The target, a cupin type-2 domain-containing protein, has this sequence: MKTFKMISISLLGLFLALSANVRAQDPITAAPNVYKKVILDNDKVRVMQVEFAPGDVAPWHSHPDHFAYALTDGKLEITDKDKSPVVAEIKAGEALFLNATTHMAKNIGETTLKMIVTELKATKKN

The starting design, a 64-residue minibinder, has this one: QDPEFEGYDPSLVSMYQLTKKLFVQLIGLIKKTSSKKAKARYIKQAKLVFQQMKQVFAEMKATQ

Backbone model:
């Protein structure tokens, strides 16, 4: 009985340690309801299908340099670490380049927002 | 400046407060949503946000 309880306590402690740094969380781990599918992943880029139904949130997660291509119109509230929230009006057919960041986002619009997000992996210098 | 957070890393305090606000907003959505599918989606998201809220709070407490 003590061994069973110790195993449960150790697994909880291990879980907390494995997820300790919220400032570096992968978007697929942190926001699986929003980052729906990896559609390309190679040594240069990772391309993901992103969907926000109305009121959906992406909790804090980190990207390297990345860009988003909008498949639909939409309205996101985006909060970068250490900054005030910003409302982004999204237009279908437009792209936005974003520097590496840790942020969270919420669909504050009334329609489902769909985007393709492409992360740029670090390239080898020289 | 909220006095209950004096002495903590301001960046982590801000993340904690924003994450808590997001959690409260999701609870509100769950309460007012009649669609079972949408409610289930918000509940899953609220669980993710709550775990982040706890993680940020722990990081905030561990740094001074």
């Amino acid at each position: 009985m003590k061994t069973f309880k110790m195993i449960s306590i150790s697994l909880l402690g291990l879980f907390l340690a494995l997820s300790a740094n919220v400032r570096a969380q992968d978007p697929i781990t942190a926001a699986p309801n929003v980052y729906k599918k990896v559609i390309l992943d190679n040594d240069k880029v990772r391309v993901m299908q992103v969907e926000f139904a109305p009121g959906d949130v992406a909790p804090w997660h980190s990207h390297p340099d990345h860009f988003a291509y909008a498949l639909t119109d939409g309205k996101l509230e985006i909060t970068d670490k250490d900054k005030s929230p910003v409302v982004a009006e999204i237009k279908a057919g437009e792209a936005l380049f974003l520097n590496a960041t840790t942020h969270m986002a919420k669909n504050i619009g009334e329609t489902t927002l769909k985007m393709i997000v492409t992360e740029l992996k670090a390239t080898k210098k020289n | 400046q909220d006095p209950e957070f004096e002495g903590y890393d301001p960046s982590l305090v801000s993340m904690y407060q924003l994450t808590k606000k997001l959690f409260v907003q999701l609870i509100g959505l769950i309460k007012k949503t009649s669609s079972k599918k949408a409610k289930a989606r918000y509940i899953k998201q609220a669980k993710l946000v709550f775990q982040q809220m706890k993680q940020v709070f722990a990081e905030m407490k561990a740094t001074q």

The binder lays two helices across a site made mostly of strands and loops. There the target offers nonpolar side chains, including Val22, Pro32, Val57, Pro59, Trp60 and Met104, among polar and charged ones such as Arg23, Asn33, Asp56 and Lys106. All structures and outcomes described here are computed predictions, not laboratory measurements.

What follows from changing the binder's glutamate 59 to lysine? Glu59 forms a salt bridge with target Arg23 and hydrogen-bonds to the backbone of target Val22.

Predicted affinity decreases, so the starting design remains the running best. No reliable pose emerges, but the change probably replaces attraction to Arg23 with repulsion.

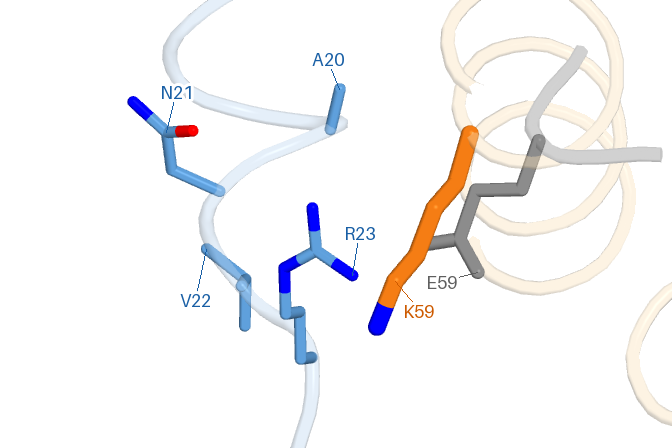
Glutamate 59 to lysine, with the old side chain gray, the new one orange, and target Ala20, Asn21, Val22 and Arg23 blue. Throughout, dashed lines are the polar contacts of just the one model drawn; the text counts only contacts that most of the models share.

Binder Val49 rests against target Pro59. How does a candidate changing valine 49 to alanine fare?

It is a poorer predicted binder. Its placement is uncertain, though losing two methyl groups may leave a gap at the interface.

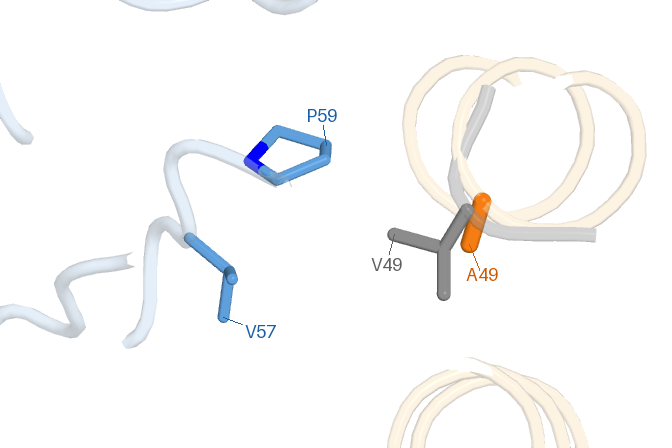
Valine 49 to alanine, beside target Val57 and Pro59.

Binder Leu22 lies against target Val57. What is the effect of changing leucine 22 to glutamate?

This candidate is predicted to bind more tightly and becomes the running best. Glu22 contacts target Met104 and Lys106, forming a salt bridge with the lysine. That pairing apparently outweighs both the nearby negative charge of target Glu77 and the loss of binder Val49's contact with Pro59.

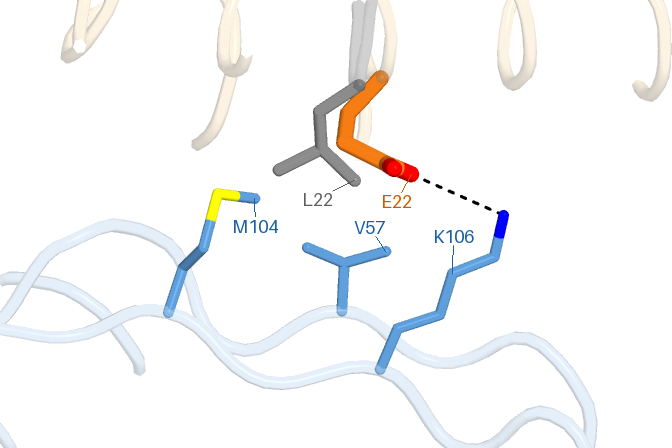
Leucine 22 to glutamate, with target Val57, Met104 and Lys106.

With Glu22 in place, binder Leu48 meets target Pro32 and Asn33. What does changing leucine 48 to alanine do?

The change is predicted to be deleterious. Alanine only grazes target Ala30 and Pro59, and seems too short to cover the loop that leucine reaches.

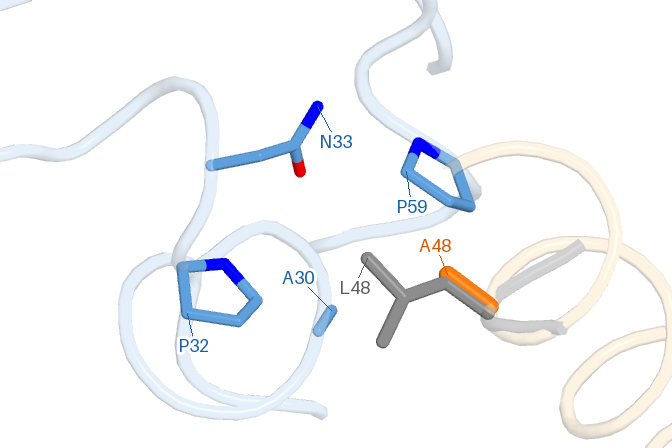
Leucine 48 to alanine, near target Ala30, Pro32, Asn33 and Pro59.

Binder Leu18 leans on target Trp60. Does changing leucine 18 to methionine matter?

Predicted affinity is about the same, and leucine stays. Methionine touches target Thr79 and Met104 as well as Trp60, and contacts with target Arg23 and Asn21 appear elsewhere, but these additions bring no clear benefit.

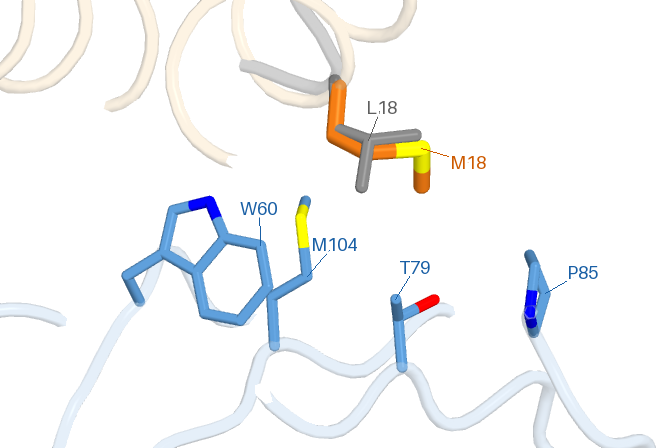
Leucine 18 to methionine, among target Trp60, Thr79, Pro85 and Met104.

What about changing the binder's leucine 48 to phenylalanine, where it sits against target Pro32 and Asn33?

The candidate is predicted to bind more weakly. The ring keeps both partners, and binder Asp9 and Leu12 gain contacts with target Arg23, so the contacts do not explain the decline. Taken with alanine, the result suggests that leucine's size and shape suit this spot.

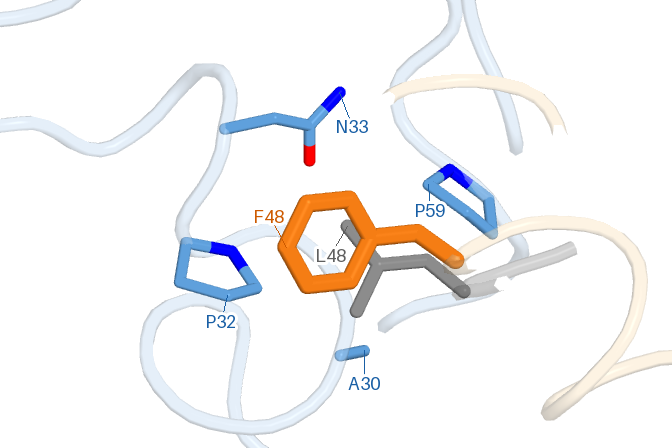
Leucine 48 to phenylalanine, near target Ala30, Pro32, Asn33 and Pro59.

Binder Glu22 pairs with target Lys106, touches Met104 and lies near Glu77. How does changing glutamate 22 to aspartate compare?

Predicted affinity decreases. Aspartate retains the salt bridge and touches target Val57 and Met104, but no longer lies along Lys106. Its shorter side chain may meet the lysine less favorably in this design.

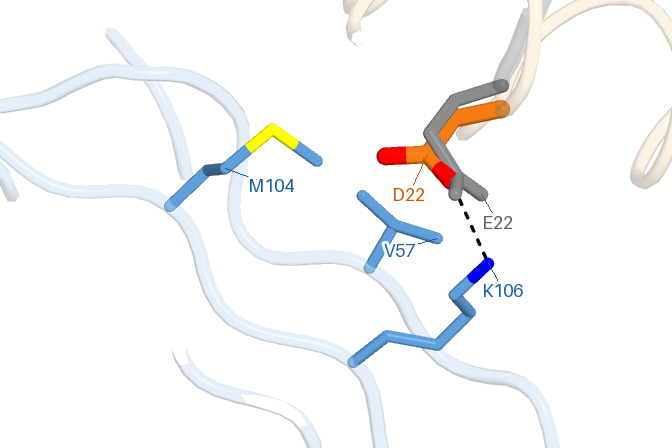
Glutamate 22 to aspartate, with target Val57, Met104 and Lys106.

Binder Arg41 touches target Ala53, hydrogen-bonds to the Pro54 backbone and forms a salt bridge with Asp56. What comes of changing arginine 41 to valine?

The result is a poorer predicted binder. Valine makes no lasting contact with the target, and binder Gln45 loses its bond to the target's Val57 backbone. Arginine's reach and charge probably help secure this edge of the site.

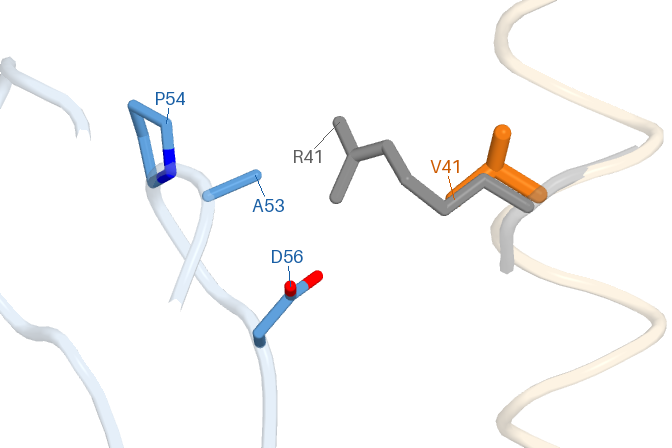
Arginine 41 to valine, beside target Ala53, Pro54 and Asp56.

Suppose the change is glutamate 22 to tryptophan, at the binder position that touches target Met104 and pairs with Lys106. What then?

It is predicted to be deleterious, so Glu22 stays. Tryptophan spreads over target Val57, Glu77, Met104 and Lys106, but the broader contact apparently cannot make up for the missing salt bridge.

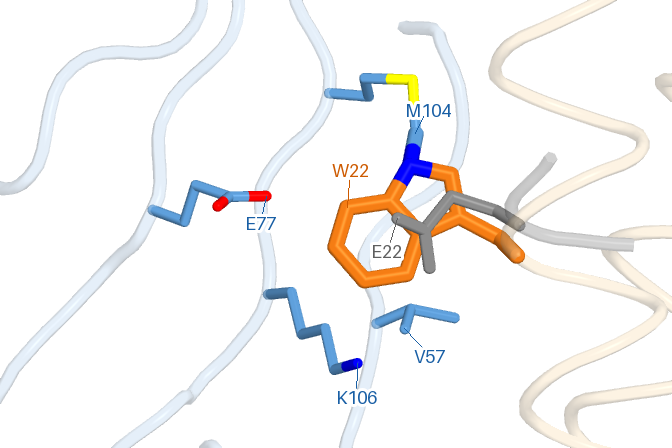
Glutamate 22 to tryptophan, among target Val57, Glu77, Met104 and Lys106.

Binder Gln52 fits against target Pro59 and Trp60 and hydrogen-bonds to the Trp60 backbone. How does changing glutamine 52 to methionine turn out?

Predicted affinity decreases sharply, and the candidate cannot be placed with confidence. Methionine is similar in length but has no amide, which suggests that the bond to the backbone matters greatly.

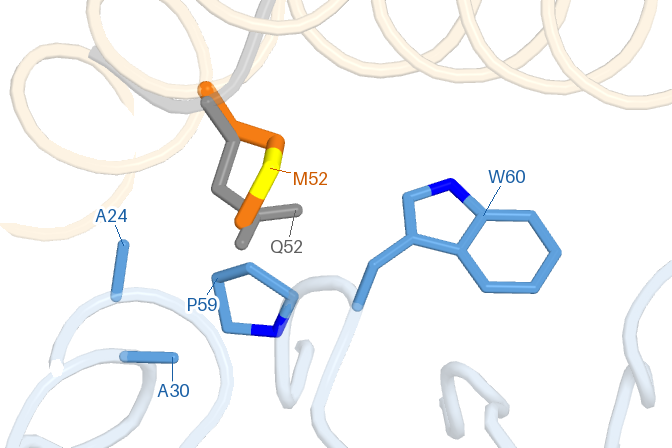
Glutamine 52 to methionine, laid onto the earlier design's pose, with target Ala24, Ala30, Pro59 and Trp60.

Binder Gln55 only brushes target Asn21 in the running best. What happens on changing glutamine 55 to tyrosine?

This candidate is predicted to bind far more weakly and has no dependable pose. Glutamine's light contact does not account for so large an effect; perhaps there is no room for a rigid ring.

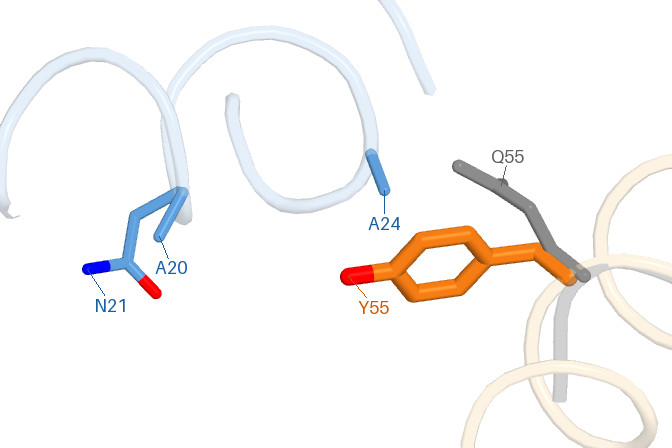
Glutamine 55 to tyrosine, near target Ala20, Asn21 and Ala24.

Near the binder's C-terminus, Ala62 touches target Phe15. What is the result of changing alanine 62 to threonine?

The change is predicted to be neutral and is not kept. Threonine has no persistent target contact, suggesting that this position contributes little.

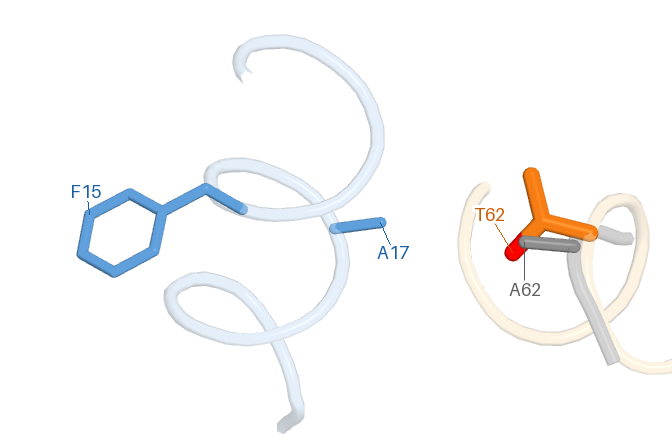
Alanine 62 to threonine, beside target Phe15 and Ala17.

Binder Met15 nestles against target Trp60 and Lys81, while its backbone hydrogen-bonds to Trp60. How does changing methionine 15 to arginine fare?

It gives a far poorer predicted binder, with no trustworthy pose. A likely cause is that a charged group replaces nonpolar packing on Trp60 and sits near the similarly charged Lys81.

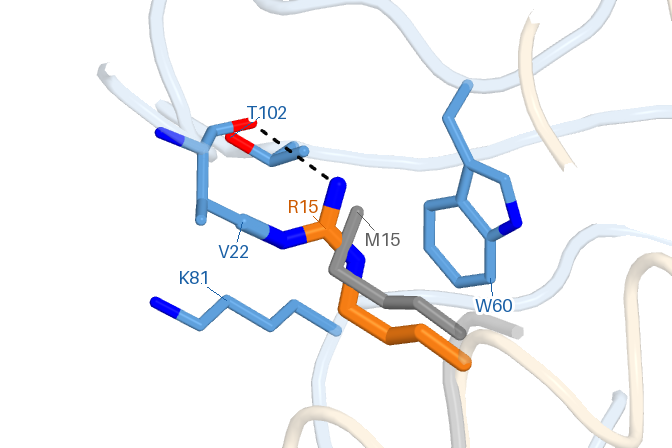
Methionine 15 to arginine, with target Val22, Trp60, Lys81 and Thr102.

Binder Thr19 hydrogen-bonds to target Trp60. What does changing threonine 19 to leucine bring?

Predicted affinity increases, and Leu19 joins Glu22 in the running best. Leucine settles against target Trp60 and Met104, where nonpolar coverage seems worth more than the hydrogen bond. Elsewhere, binder Asp9 and Leu12 engage target Arg23 and binder Leu18 reaches target Thr79, while Glu22 loses touch with Met104.

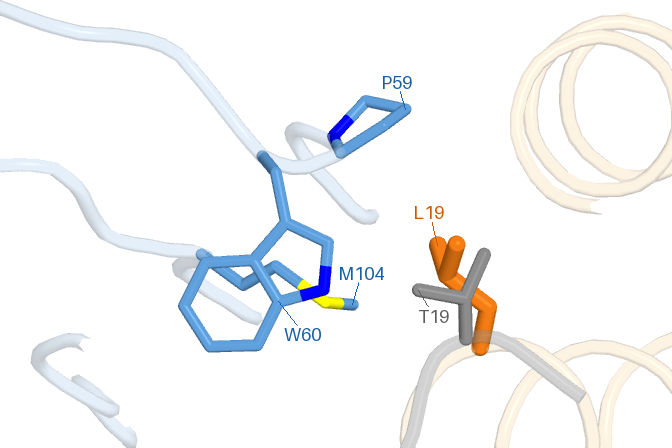
Threonine 19 to leucine, beside target Pro59, Trp60 and Met104.

Binder Gln55 now hydrogen-bonds to target Gln25. What follows from changing glutamine 55 to leucine?

Predicted affinity hardly moves, and glutamine stays. Leucine just skims target Ala20 and Gln25, so the hydrogen bond appears dispensable. Tyrosine's penalty here therefore more plausibly reflects its bulk or shape than the missing amide.

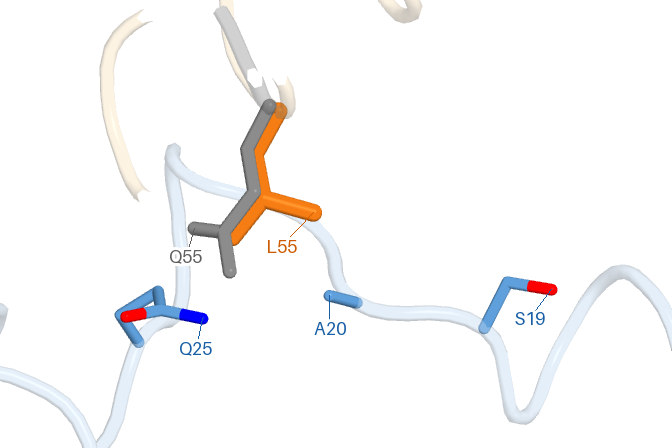
Glutamine 55 to leucine, near target Ser19, Ala20 and Gln25.

Binder Leu26 makes only glancing contact with target Gly55. What is the effect of changing leucine 26 to lysine?

The candidate is predicted to bind more weakly. Lysine hydrogen-bonds to the Gly55 backbone but brings positive charge close to target Lys106, and binder Gln45 loses its bond to target Asp56 and its contact with Asn33. These costs probably exceed the gain.

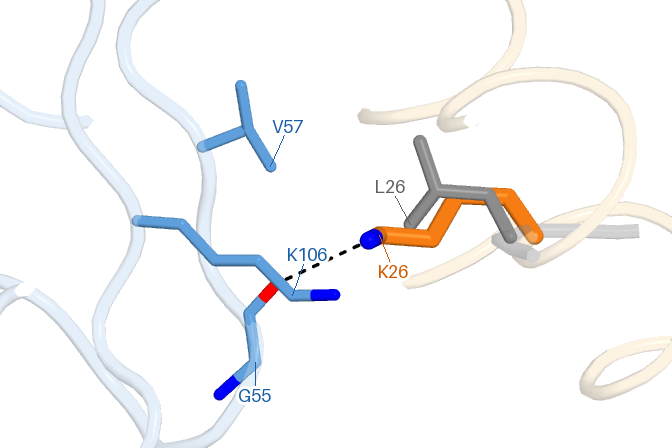
Leucine 26 to lysine, with target Gly55, Val57 and Lys106.

Binder Gln45 contacts target Asn33 and Asp56, hydrogen-bonding to Asp56 and the Val57 backbone. How does changing glutamine 45 to asparagine compare?

The change is predicted to be strongly beneficial and is carried into the running best. Asn45 keeps both hydrogen bonds and adds one to Asn33, while binder Val49 meets target Val57 and binder Glu22 regains Met104. The shorter side chain may place its amide better and let the helix sit more snugly.

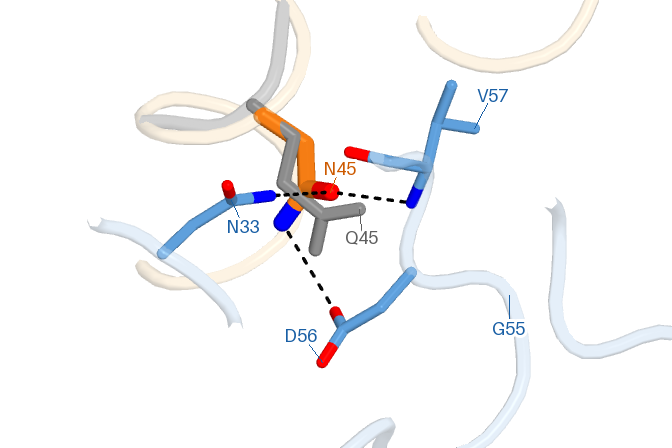
Glutamine 45 to asparagine, among target Asn33, Gly55, Asp56 and Val57.

With Leu19 and Asn45 present, binder Glu22 touches target Met104 and pairs with Lys106. What does changing glutamate 22 to aspartate do in this setting?

This time it is predicted to be neutral, and glutamate is retained. Aspartate keeps the salt bridge and lies against target Val57 and Lys106, though binder Leu18 and Leu19 lose contact with Met104. The preferred length of the acid seems to depend on the surrounding design.

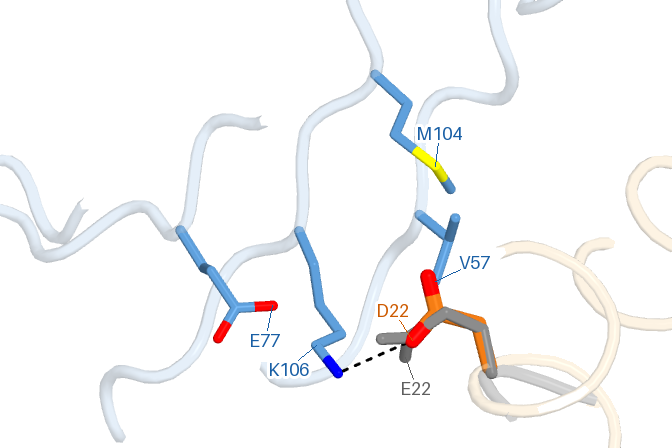
Glutamate 22 to aspartate, with target Val57, Glu77, Met104 and Lys106.

Binder Val56 rests on target Val22. What comes of changing valine 56 to leucine?

The candidate is predicted to bind about as tightly, so valine stays. Leucine touches the same target residue, and either nonpolar side chain seems sufficient.

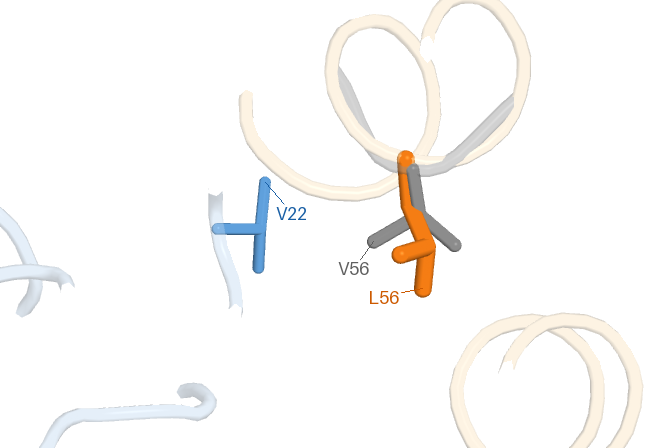
Valine 56 to leucine beside target Val22, with the old binder laid onto the new pose.

The best design overall combines leucine 22 to glutamate, threonine 19 to leucine and glutamine 45 to asparagine. It is a far better predicted binder than the start, and its interface is modelled with confidence. Its sequence is: QDPEFEGYDPSLVSMYQLLKKEFVQLIGLIKKTSSKKAKARYIKNAKLVFQQMKQVFAEMKATQ

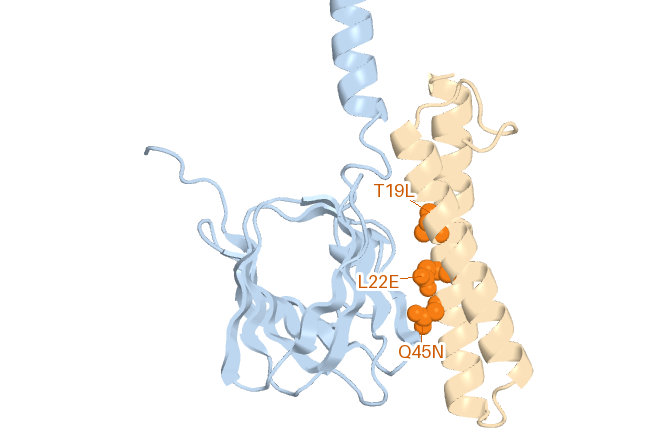
The whole final complex, with the target pale blue, the binder pale orange and the side chains that differ from the start as orange spheres.

Against this target, the predictions favor a nonpolar patch, made of binder Met15, Leu18 and Leu19, over target Trp60 and Met104. Beside it they favor an acid at binder position 22 to pair with target Lys106, with glutamate matching or outdoing aspartate.

On the binder's second helix, they favor well-placed polar groups: Arg41 for target Asp56, the short amide of Asn45 for target Asn33, Asp56 and the Val57 backbone, and Gln52 for the target's Trp60 backbone. Between these, leucine suits position 48 and valine suits 49, while positions 56 and 62 tolerate the modest changes tried.

The predictions disfavor positive charge at binder positions 15, 26 and 59, each near a basic target residue. They also count against the aromatic rings tried at 22, 48 and 55, against alanine at 48 or 49, and strongly against replacing the amide at 52 with methionine's nonpolar tip.